Side-chain replacements in a helical minibinder of Protease I

The starting design was a 64-residue minibinder that laid two helices against the surface of its target, Protease I. All structures and binding changes described here were predicted by computation, and none was measured.

Target sequence: MDAAIHANVQGKRVAVLMTDGVEQVEYTGPRRFLEDHGIQVTLVSPKARGEEVQGFNHLSMGDRFPVELDVRDARPGDFDALVLPGGVANPDRLRLSTEAITFIREFARENKPIAAICHGPWTLIDAGIAQGKRMTSWPSLKEDLRNAGAEWTDAPVVVDGKLVTSRKPDDIPAFDEALLRELEAVKV

Starting design: STEAEDEAIIDQYLRFLAYLEAAYLLERAPGLGTPEELFERAYRRYKRHYKDPARSVLDYYKSQ

Predicted structure:
Amino acid sequence: MDAAIHANVQGKRVAVLMTDGVEQVEYTGPRRFLEDHGIQVTLVSPKARGEEVQGFNHLSMGDRFPVELDVRDARPGDFDALVLPGGVANPDRLRLSTEAITFIREFARENKPIAAICHGPWTLIDAGIAQGKRMTSWPSLKEDLRNAGAEWTDAPVVVDGKLVTSRKPDDIPAFDEALLRELEAVKV
Amino acid sequence: STEAEDEAIIDQYLRFLAYLEAAYLLERAPGLGTPEELFERAYRRYKRHYKDPARSVLDYYKSQ
Repeated sequence: MDAAIHANVQGKRVAVLMTDGVEQVEYTGPRRFLEDHGIQVTLVSPKARGEEVQGFNHLSMGDRFPVELDVRDARPGDFDALVLPGGVANPDRLRLSTEAITFIREFARENKPIAAICHGPWTLIDAGIAQGKRMTSWPSLKEDLRNAGAEWTDAPVVVDGKLVTSRKPDDIPAFDEALLRELEAVKV
Repeated sequence: STEAEDEAIIDQYLRFLAYLEAAYLLERAPGLGTPEELFERAYRRYKRHYKDPARSVLDYYKSQ
């Protein structure tokens, strides 16, 4: 990627919201990509700062990641965009947290980019964001999203306004590029 | 690779999730139950809700 295309994203701040059960490459991949572009990334969680989130590689336990900010202390105004990784259990546990859902909802209210991948789009149903949106996800979420009023398509990435969605780890490169474009101050 | 091996992989995954939930609850809500009670409650719920989603993920990666 040409550095001149993305020079206006340096110093921006992105929150990654996740808890135990996250598919770890859907966190570590985007974090590395964003940091390589000079973007500051913060792991936000319903778990307390200093506790660890348990990552998974599909169904096997992976690494643990220190929580950098408790979602109860997080201010959406401090961030330019939100990333919601997947994993089977991660988003379903997140959706039980009133604070996590409120945090997600505030990004939509402020018209900031939200990027969700794999099972991550589950939380967008609870936040009331899926209604009327074009989206993708892990394929087994298709009917959940359609029942919530979304138009689901099978694509590596779908962008509808400031909402970016993808299906699975293979889609991470397309997901990252779409998120980066939303983070740029854009007049084309 | 066999059905029995797949069932064991899925079951271990569900047990990992149940252990994580029980540990969290023991620390954050002391007195809610014994470690065994919290684990068994979480494990039953995870079996009910996550067995099929876990199977879907396993089957996808096996087909690669």

On helix 1, binder Tyr13, Phe16, Leu17 and Leu20 gathered around target Phe56, a strand residue, while binder Glu21 formed a salt bridge with target Arg93. Helix 2 ran from target Val88, Ala89 and Asp92, all helical residues, to the loops bearing target His58, Leu59 and Trp138. Each mutant was made from, and compared with, the best design so far, termed the template.

The first mutant combined p.Ser56Asp and p.Val57Glu in helix 2. Ser56 had hydrogen-bonded to target Trp138, and Val57 had rested against target His58, Leu59 and Trp138. Predicted binding was greatly reduced, and the starting design was kept. No reliable pose emerged, possibly because a carboxylate was poorly suited to the largely nonpolar site of the valine.

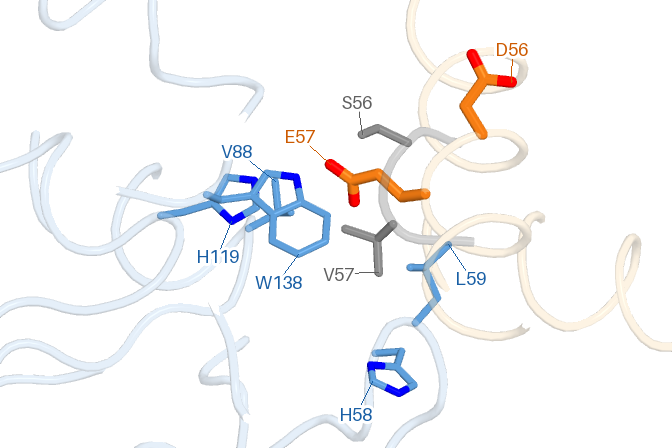
Replacements p.Ser56Asp and p.Val57Glu near target His58, Leu59 and Trp138, with old side chains gray, new ones orange and target residues blue. Dashes in these pictures mark polar contacts in a single prediction; the description keeps to bonds found in a majority of the models.

In helix 1, p.Glu27Arg and p.Arg28Gln altered two charged neighbours. Glu27 had sat near the like-charged target Glu51, whereas Arg28 had paired with that glutamate while lying close to target Arg72. Predicted binding was essentially unchanged, and neither replacement was retained. Arg27 took over the salt bridge but approached target Lys47, and Gln28 only grazed target Arg72, so one mix of attraction and repulsion apparently replaced another.

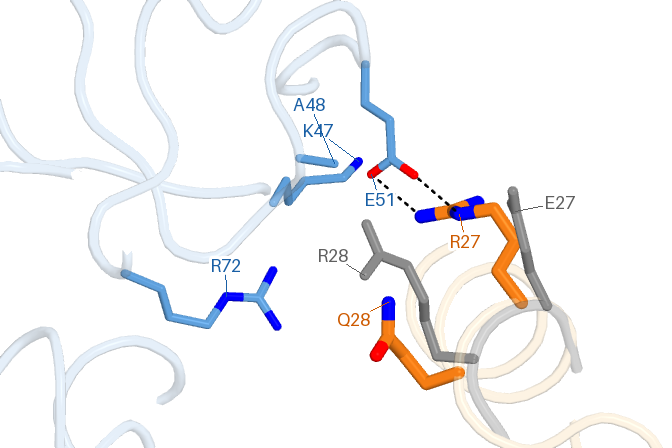
Replacements p.Glu27Arg and p.Arg28Gln with target Lys47, Glu51 and Arg72.

The next mutant carried p.Arg28Thr, at the arginine paired with target Glu51, and p.Tyr50Leu in helix 2. Tyr50 had lain against target Val88, Ala89 and Asp92, hydrogen-bonding to the aspartate. Predicted binding was greatly improved, and this mutant became the template. Thr28 made no lasting contact. Leu50 kept the tyrosine's packing partners and reached target Trp122, as did binder Pro53, while binder Tyr46 settled against target Arg93. The compact leucine may have seated helix 2 better, although the two replacements were not separated.

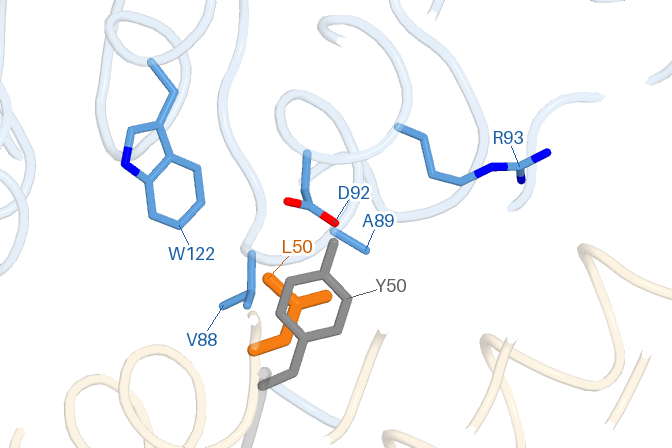
Replacement p.Tyr50Leu among target Val88, Ala89, Asp92 and Trp122.

On this background, p.Glu27Lys reversed the charge beside target Glu51, and p.Ser56Asp changed the serine bonded to target Trp138. The pair improved predicted binding, and both were carried forward. Lys27 formed a salt bridge with target Glu51, and Asp56 hydrogen-bonded to target Trp138 and Ser140. These gains presumably outweighed some lost packing, including that of binder Leu50 on target Trp122. The result also suggested that Glu57 had been the main liability in the first mutant.

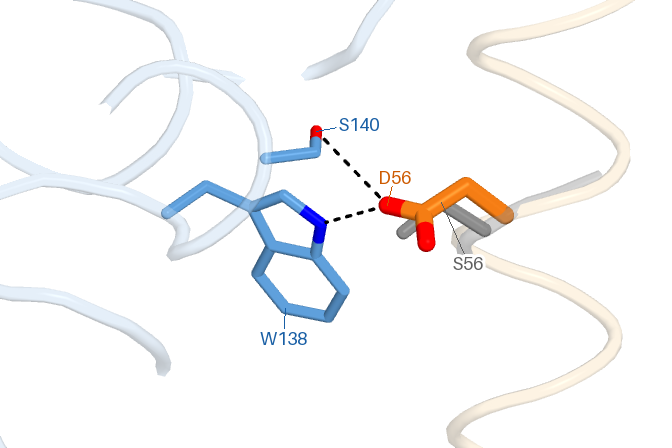
Replacement p.Ser56Asp beside target Trp138 and Ser140.

Within helix 2, p.His49Asn and p.Pro53Leu replaced a histidine hydrogen-bonded to target Asp92 and a proline touching target Trp122. With predicted binding about the same, the template stood. Asn49 preserved the hydrogen bond and Leu53 the tryptophan contact, so each seemed an adequate substitute.

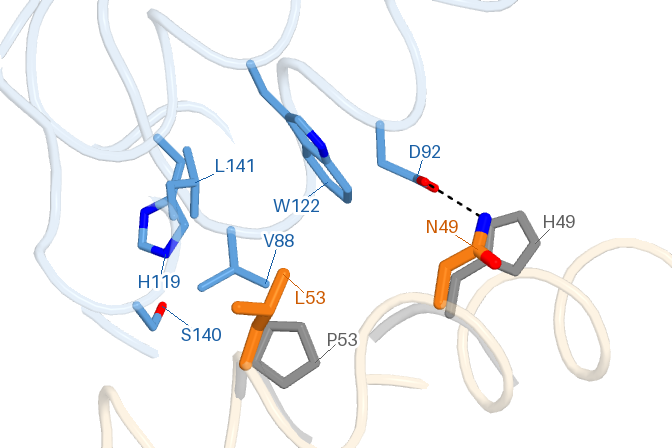
Replacements p.His49Asn and p.Pro53Leu with target Val88, Asp92 and Trp122.

A triple mutant joined p.Tyr13Ile, p.Leu50Asn and p.Ala54Met. Tyr13 had contacted target Phe56 and Leu59 and hydrogen-bonded to the backbone of target Ala89. Leu50 had covered target Val88, Ala89 and Asp92, and Ala54, in helix 2, had touched target Leu59. Predicted binding was sharply reduced, and the template was kept. The binder could not be placed with confidence. Loss of the ring, a polar group at position 50 and crowding at position 54 were all plausible causes.

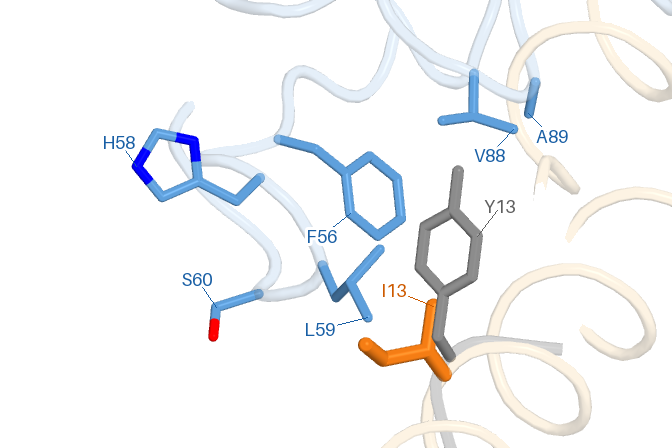
Replacement p.Tyr13Ile, overlaid on the template's pose, with target Phe56, Leu59 and Ala89.

The helix 1 pair p.Phe16Ile and p.Glu21Arg affected a ring lying on target Phe56 and Met61 and the acid paired with target Arg93. A large reduction in predicted binding followed, and neither was adopted. There was no dependable pose to inspect, but an arginine facing target Arg93 would be expected to turn attraction into repulsion.

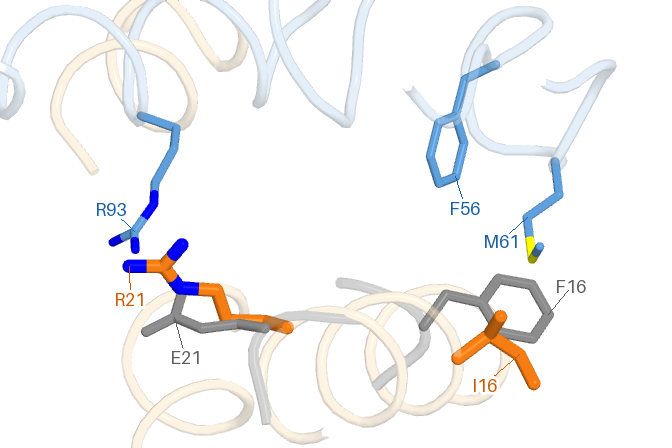
Replacements p.Phe16Ile and p.Glu21Arg, overlaid on the template's pose, with target Phe56, Met61 and Arg93.

Aromatic rings were introduced by p.Leu20Tyr and p.Ala54Phe, where the leucine had met target Gln54 and Phe56 and the alanine target Leu59. Predicted binding was greatly reduced, leaving the template in place. No convincing complex was obtained, perhaps because one or both rings exceeded the available space.

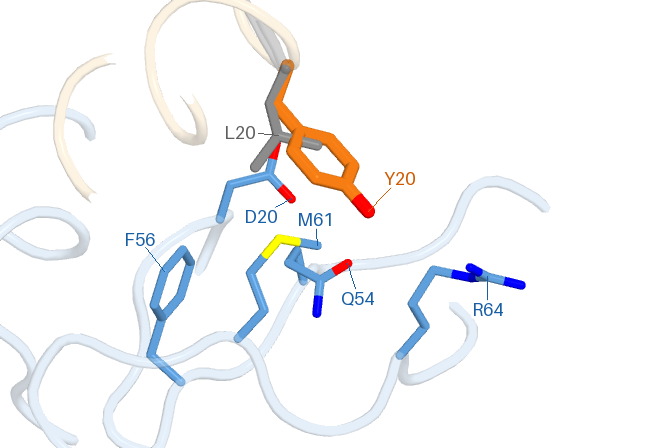
Replacement p.Leu20Tyr, overlaid on the template's pose, with target Asp20, Gln54 and Phe56.

The same two packing positions were changed by p.Leu20Glu and p.Ala54Leu, together with p.Glu21Lys at the partner of target Arg93. This mutant showed reduced predicted binding and was set aside. Binder Glu20 lay near target Asp20, Lys21 found no stable partner, and binder Leu17 left target Phe56, although Leu54 touched target Leu59 and Val88. Repulsion between the acids and the missing salt bridge probably both contributed.

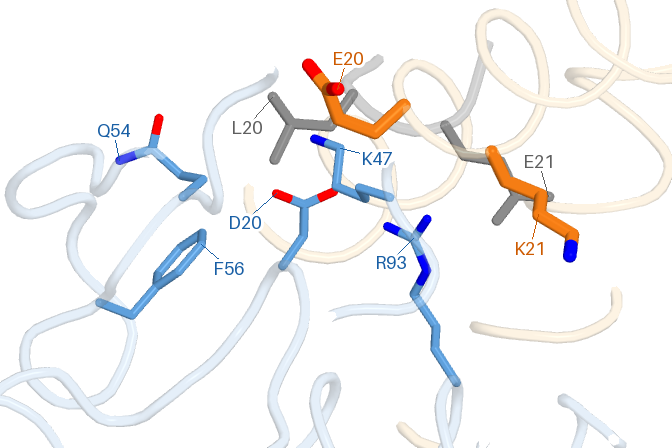
Replacements p.Leu20Glu and p.Glu21Lys with target Asp20, Phe56 and Arg93.

Another mutant combined p.Glu21Gln, which neutralised the partner of target Arg93, with p.Pro35Asp and p.Asp59Arg, at helix 2 positions lacking persistent target contacts. Predicted binding was strongly reduced, and the template remained. The pose was uncertain. Loss of the salt bridge again fitted, though the other replacements could have affected the binder's own fold.

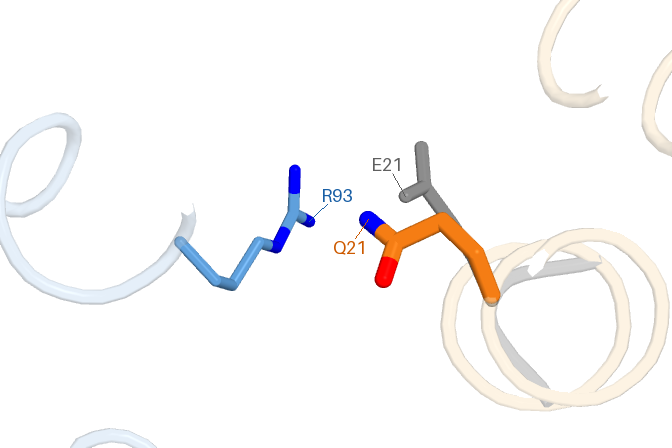
Replacement p.Glu21Gln, overlaid on the template's pose, with target Arg93.

In the mutant bearing p.Tyr24Gln, p.Tyr46Lys and p.Leu50Lys, the old residues had, respectively, leaned on target Lys47, brushed target Arg93 and covered the patch around target Val88. Predicted binding was greatly reduced, and none was retained. None of the new side chains engaged the target steadily, and binder Leu17 and Leu20 both lost target Phe56. A charge in place of Leu50 may have helped to displace the binder.

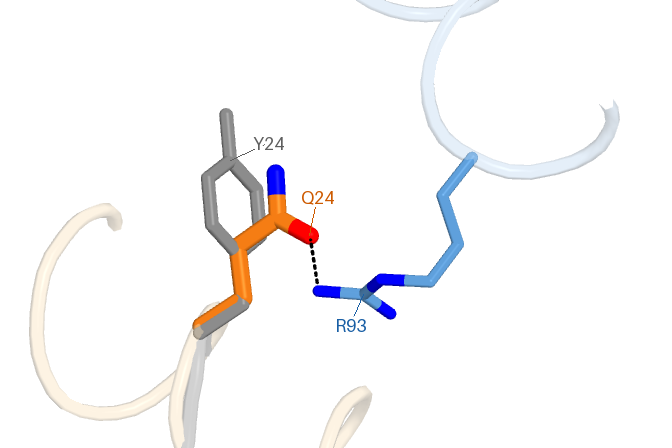
Replacement p.Tyr24Gln with target Arg93, the template being overlaid on the new pose.

Polar groups entered helix 1 with p.Phe16Tyr and p.Leu17Gln. Both old residues had touched target Phe56, with Phe16 also meeting target Met61 and Leu17 target Ala89. Predicted binding was effectively unchanged, so the template was kept. The new residues preserved those contacts, and Gln17 and binder Tyr46 gained hydrogen bonds to target Arg93. The cost of stripping water from polar groups may have offset these bonds.

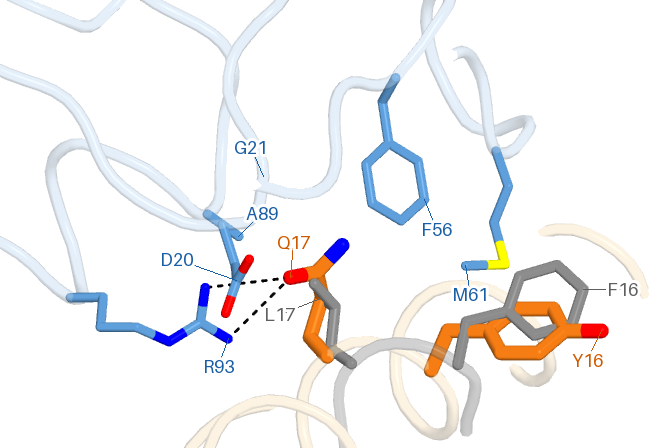
Replacements p.Phe16Tyr and p.Leu17Gln with target Phe56, Met61, Ala89 and Arg93.

Next, p.His49Tyr and p.Ala54Met enlarged the residues that had bonded to target Asp92 and touched target Leu59. They greatly reduced predicted binding and were dropped. Tyr49 had no regular partner, Met54 only skimmed target Leu59, and binder Tyr13 lost its hydrogen bond to target Ala89. Added bulk probably disturbed the seating of both helices.

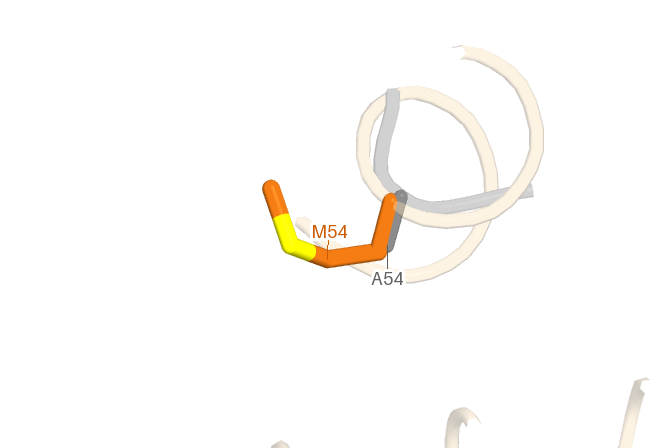
Replacement p.Ala54Met, with the template overlaid on the new pose and no target residue near enough to draw.

The helix 2 combination of p.Tyr46Phe, p.Leu50Tyr and p.Ala54Ile changed a marginal contact with target Arg93, the packing around target Val88 and the contact with target Leu59. Predicted binding was much reduced, and the template stayed. Neither ring held a target contact, Ile54 scarcely reached target Leu59, and binder Leu17 and Leu20 withdrew from target Phe56. Since Tyr50 had been accommodated in the starting design, the branched Ile54 was a likely contributor.

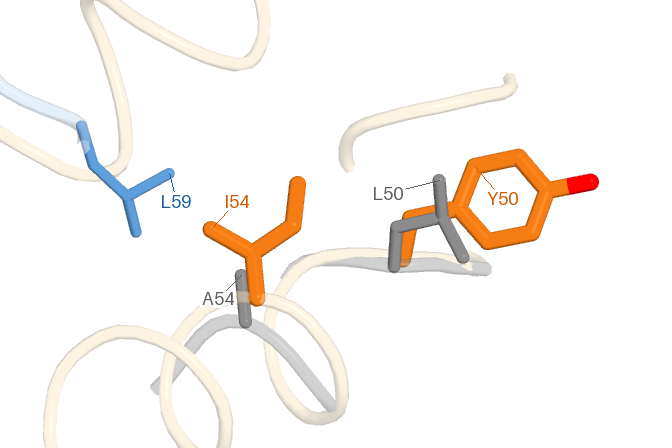
Replacements p.Leu50Tyr and p.Ala54Ile with target Leu59, the template being overlaid on the new pose.

Two tyrosines were exchanged in p.Tyr13Phe and p.Tyr61Thr. Tyr13 had bonded to the backbone of target Ala89 while contacting target Phe56 and Leu59, and Tyr61, in helix 2, had lain against target His58 and Trp138. The result was a large reduction in predicted binding, with no change of template. No trustworthy pose was found, and the loss of either the hydroxyl at position 13 or the ring at position 61 could have been responsible.

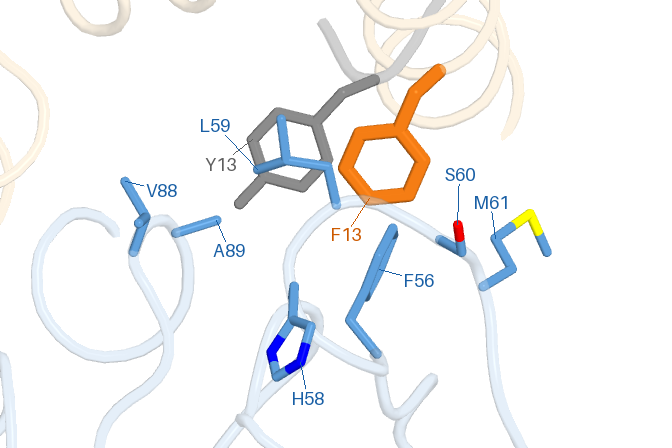
Replacement p.Tyr13Phe, overlaid on the template's pose, with target Phe56, Leu59 and Ala89.

With p.Lys27Ile and p.Arg45Gln, neutral residues replaced the lysine paired with target Glu51 and a helix 2 arginine near target Arg93. Predicted binding was severely reduced, and both were discarded. The binder had no well-defined placement. The contacts did not explain so large an effect, as earlier templates had also lacked the salt bridge from position 27.

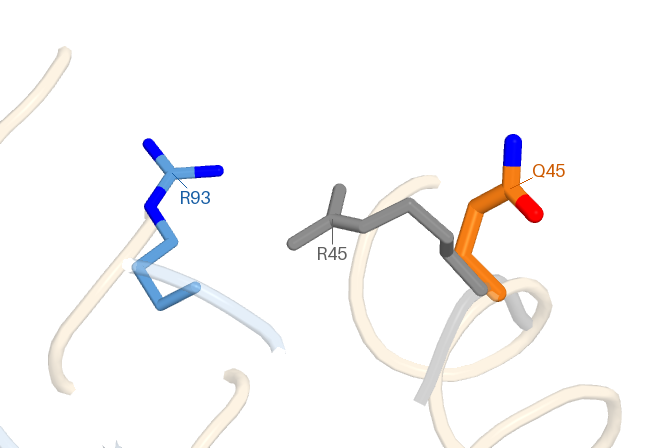
Replacement p.Arg45Gln, overlaid on the template's pose, with target Arg93.

A further mutant carried p.Phe16Asn, p.Thr28Arg and p.His49Val. Phe16 had rested on target Phe56 and Met61, Thr28 had lacked a stable partner, and His49 had hydrogen-bonded to target Asp92. Predicted binding was improved, and all three entered the template. Asn16 kept only target Met61, and Val49 hardly met target Asp92. Arg28, however, formed a salt bridge with target Asp70, hydrogen-bonded to the backbone of target Pro46, and lay against target Ala48 and the like-charged Arg72. These contacts were the likeliest source of the gain, though the replacement was not tested alone.

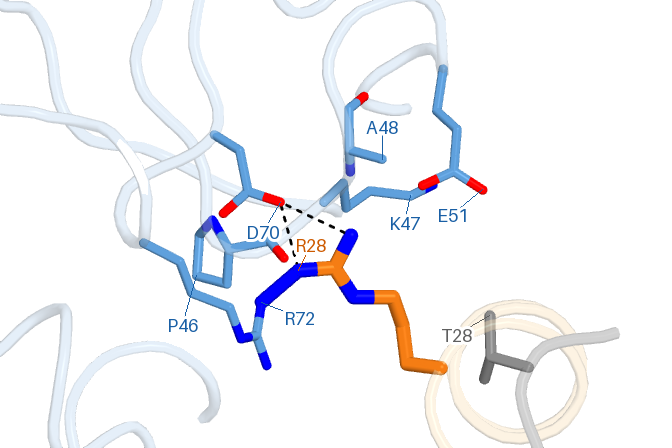
Replacement p.Thr28Arg with target Pro46, Ala48, Asp70 and Arg72.

This mutant was the best of the series, with a confidently modelled interface and predicted binding greatly improved over the start. It differed from the starting design by p.Phe16Asn, p.Glu27Lys, p.His49Val, p.Tyr50Leu and p.Ser56Asp, position 28 having returned to arginine.

Final design: STEAEDEAIIDQYLRNLAYLEAAYLLKRAPGLGTPEELFERAYRRYKRVLKDPARDVLDYYKSQ

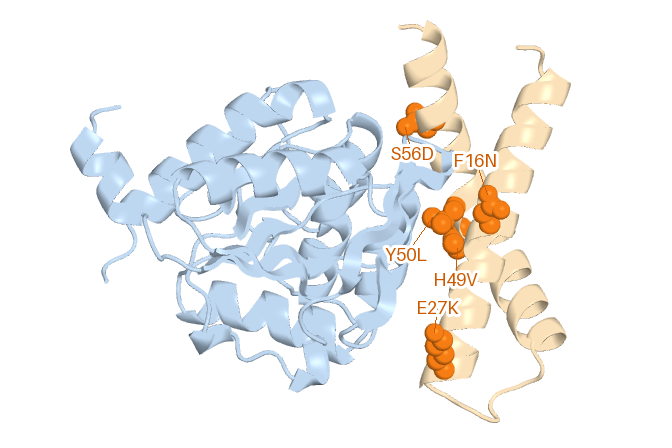
The whole final complex, with the target pale blue, the binder pale orange and side chains differing from the start as orange spheres.

Because replacements always came in groups, preferences at single positions remained inferences. The predictions favored a closely fitted core, with binder Tyr13, Leu17 and Leu20 around target Phe56, a compact nonpolar Leu50 on target Val88 and Ala89, a small Ala54 beside target Leu59, and Val57, Tyr60 and Tyr61 along target Trp138 and His58. Around this core they favored complementary polar groups: binder Glu21 for target Arg93, Lys27 for target Glu51, Arg28 for target Asp70, and Asp56 for target Trp138 and Ser140, although the Glu21 salt bridge was not evident in the final complex. Binder positions 16, 17, 49 and 53 tolerated some variation. The predictions argued against enlarging binder Ala54, replacing Tyr13 or Glu21, and placing charged side chains at binder positions 20, 50 or 57.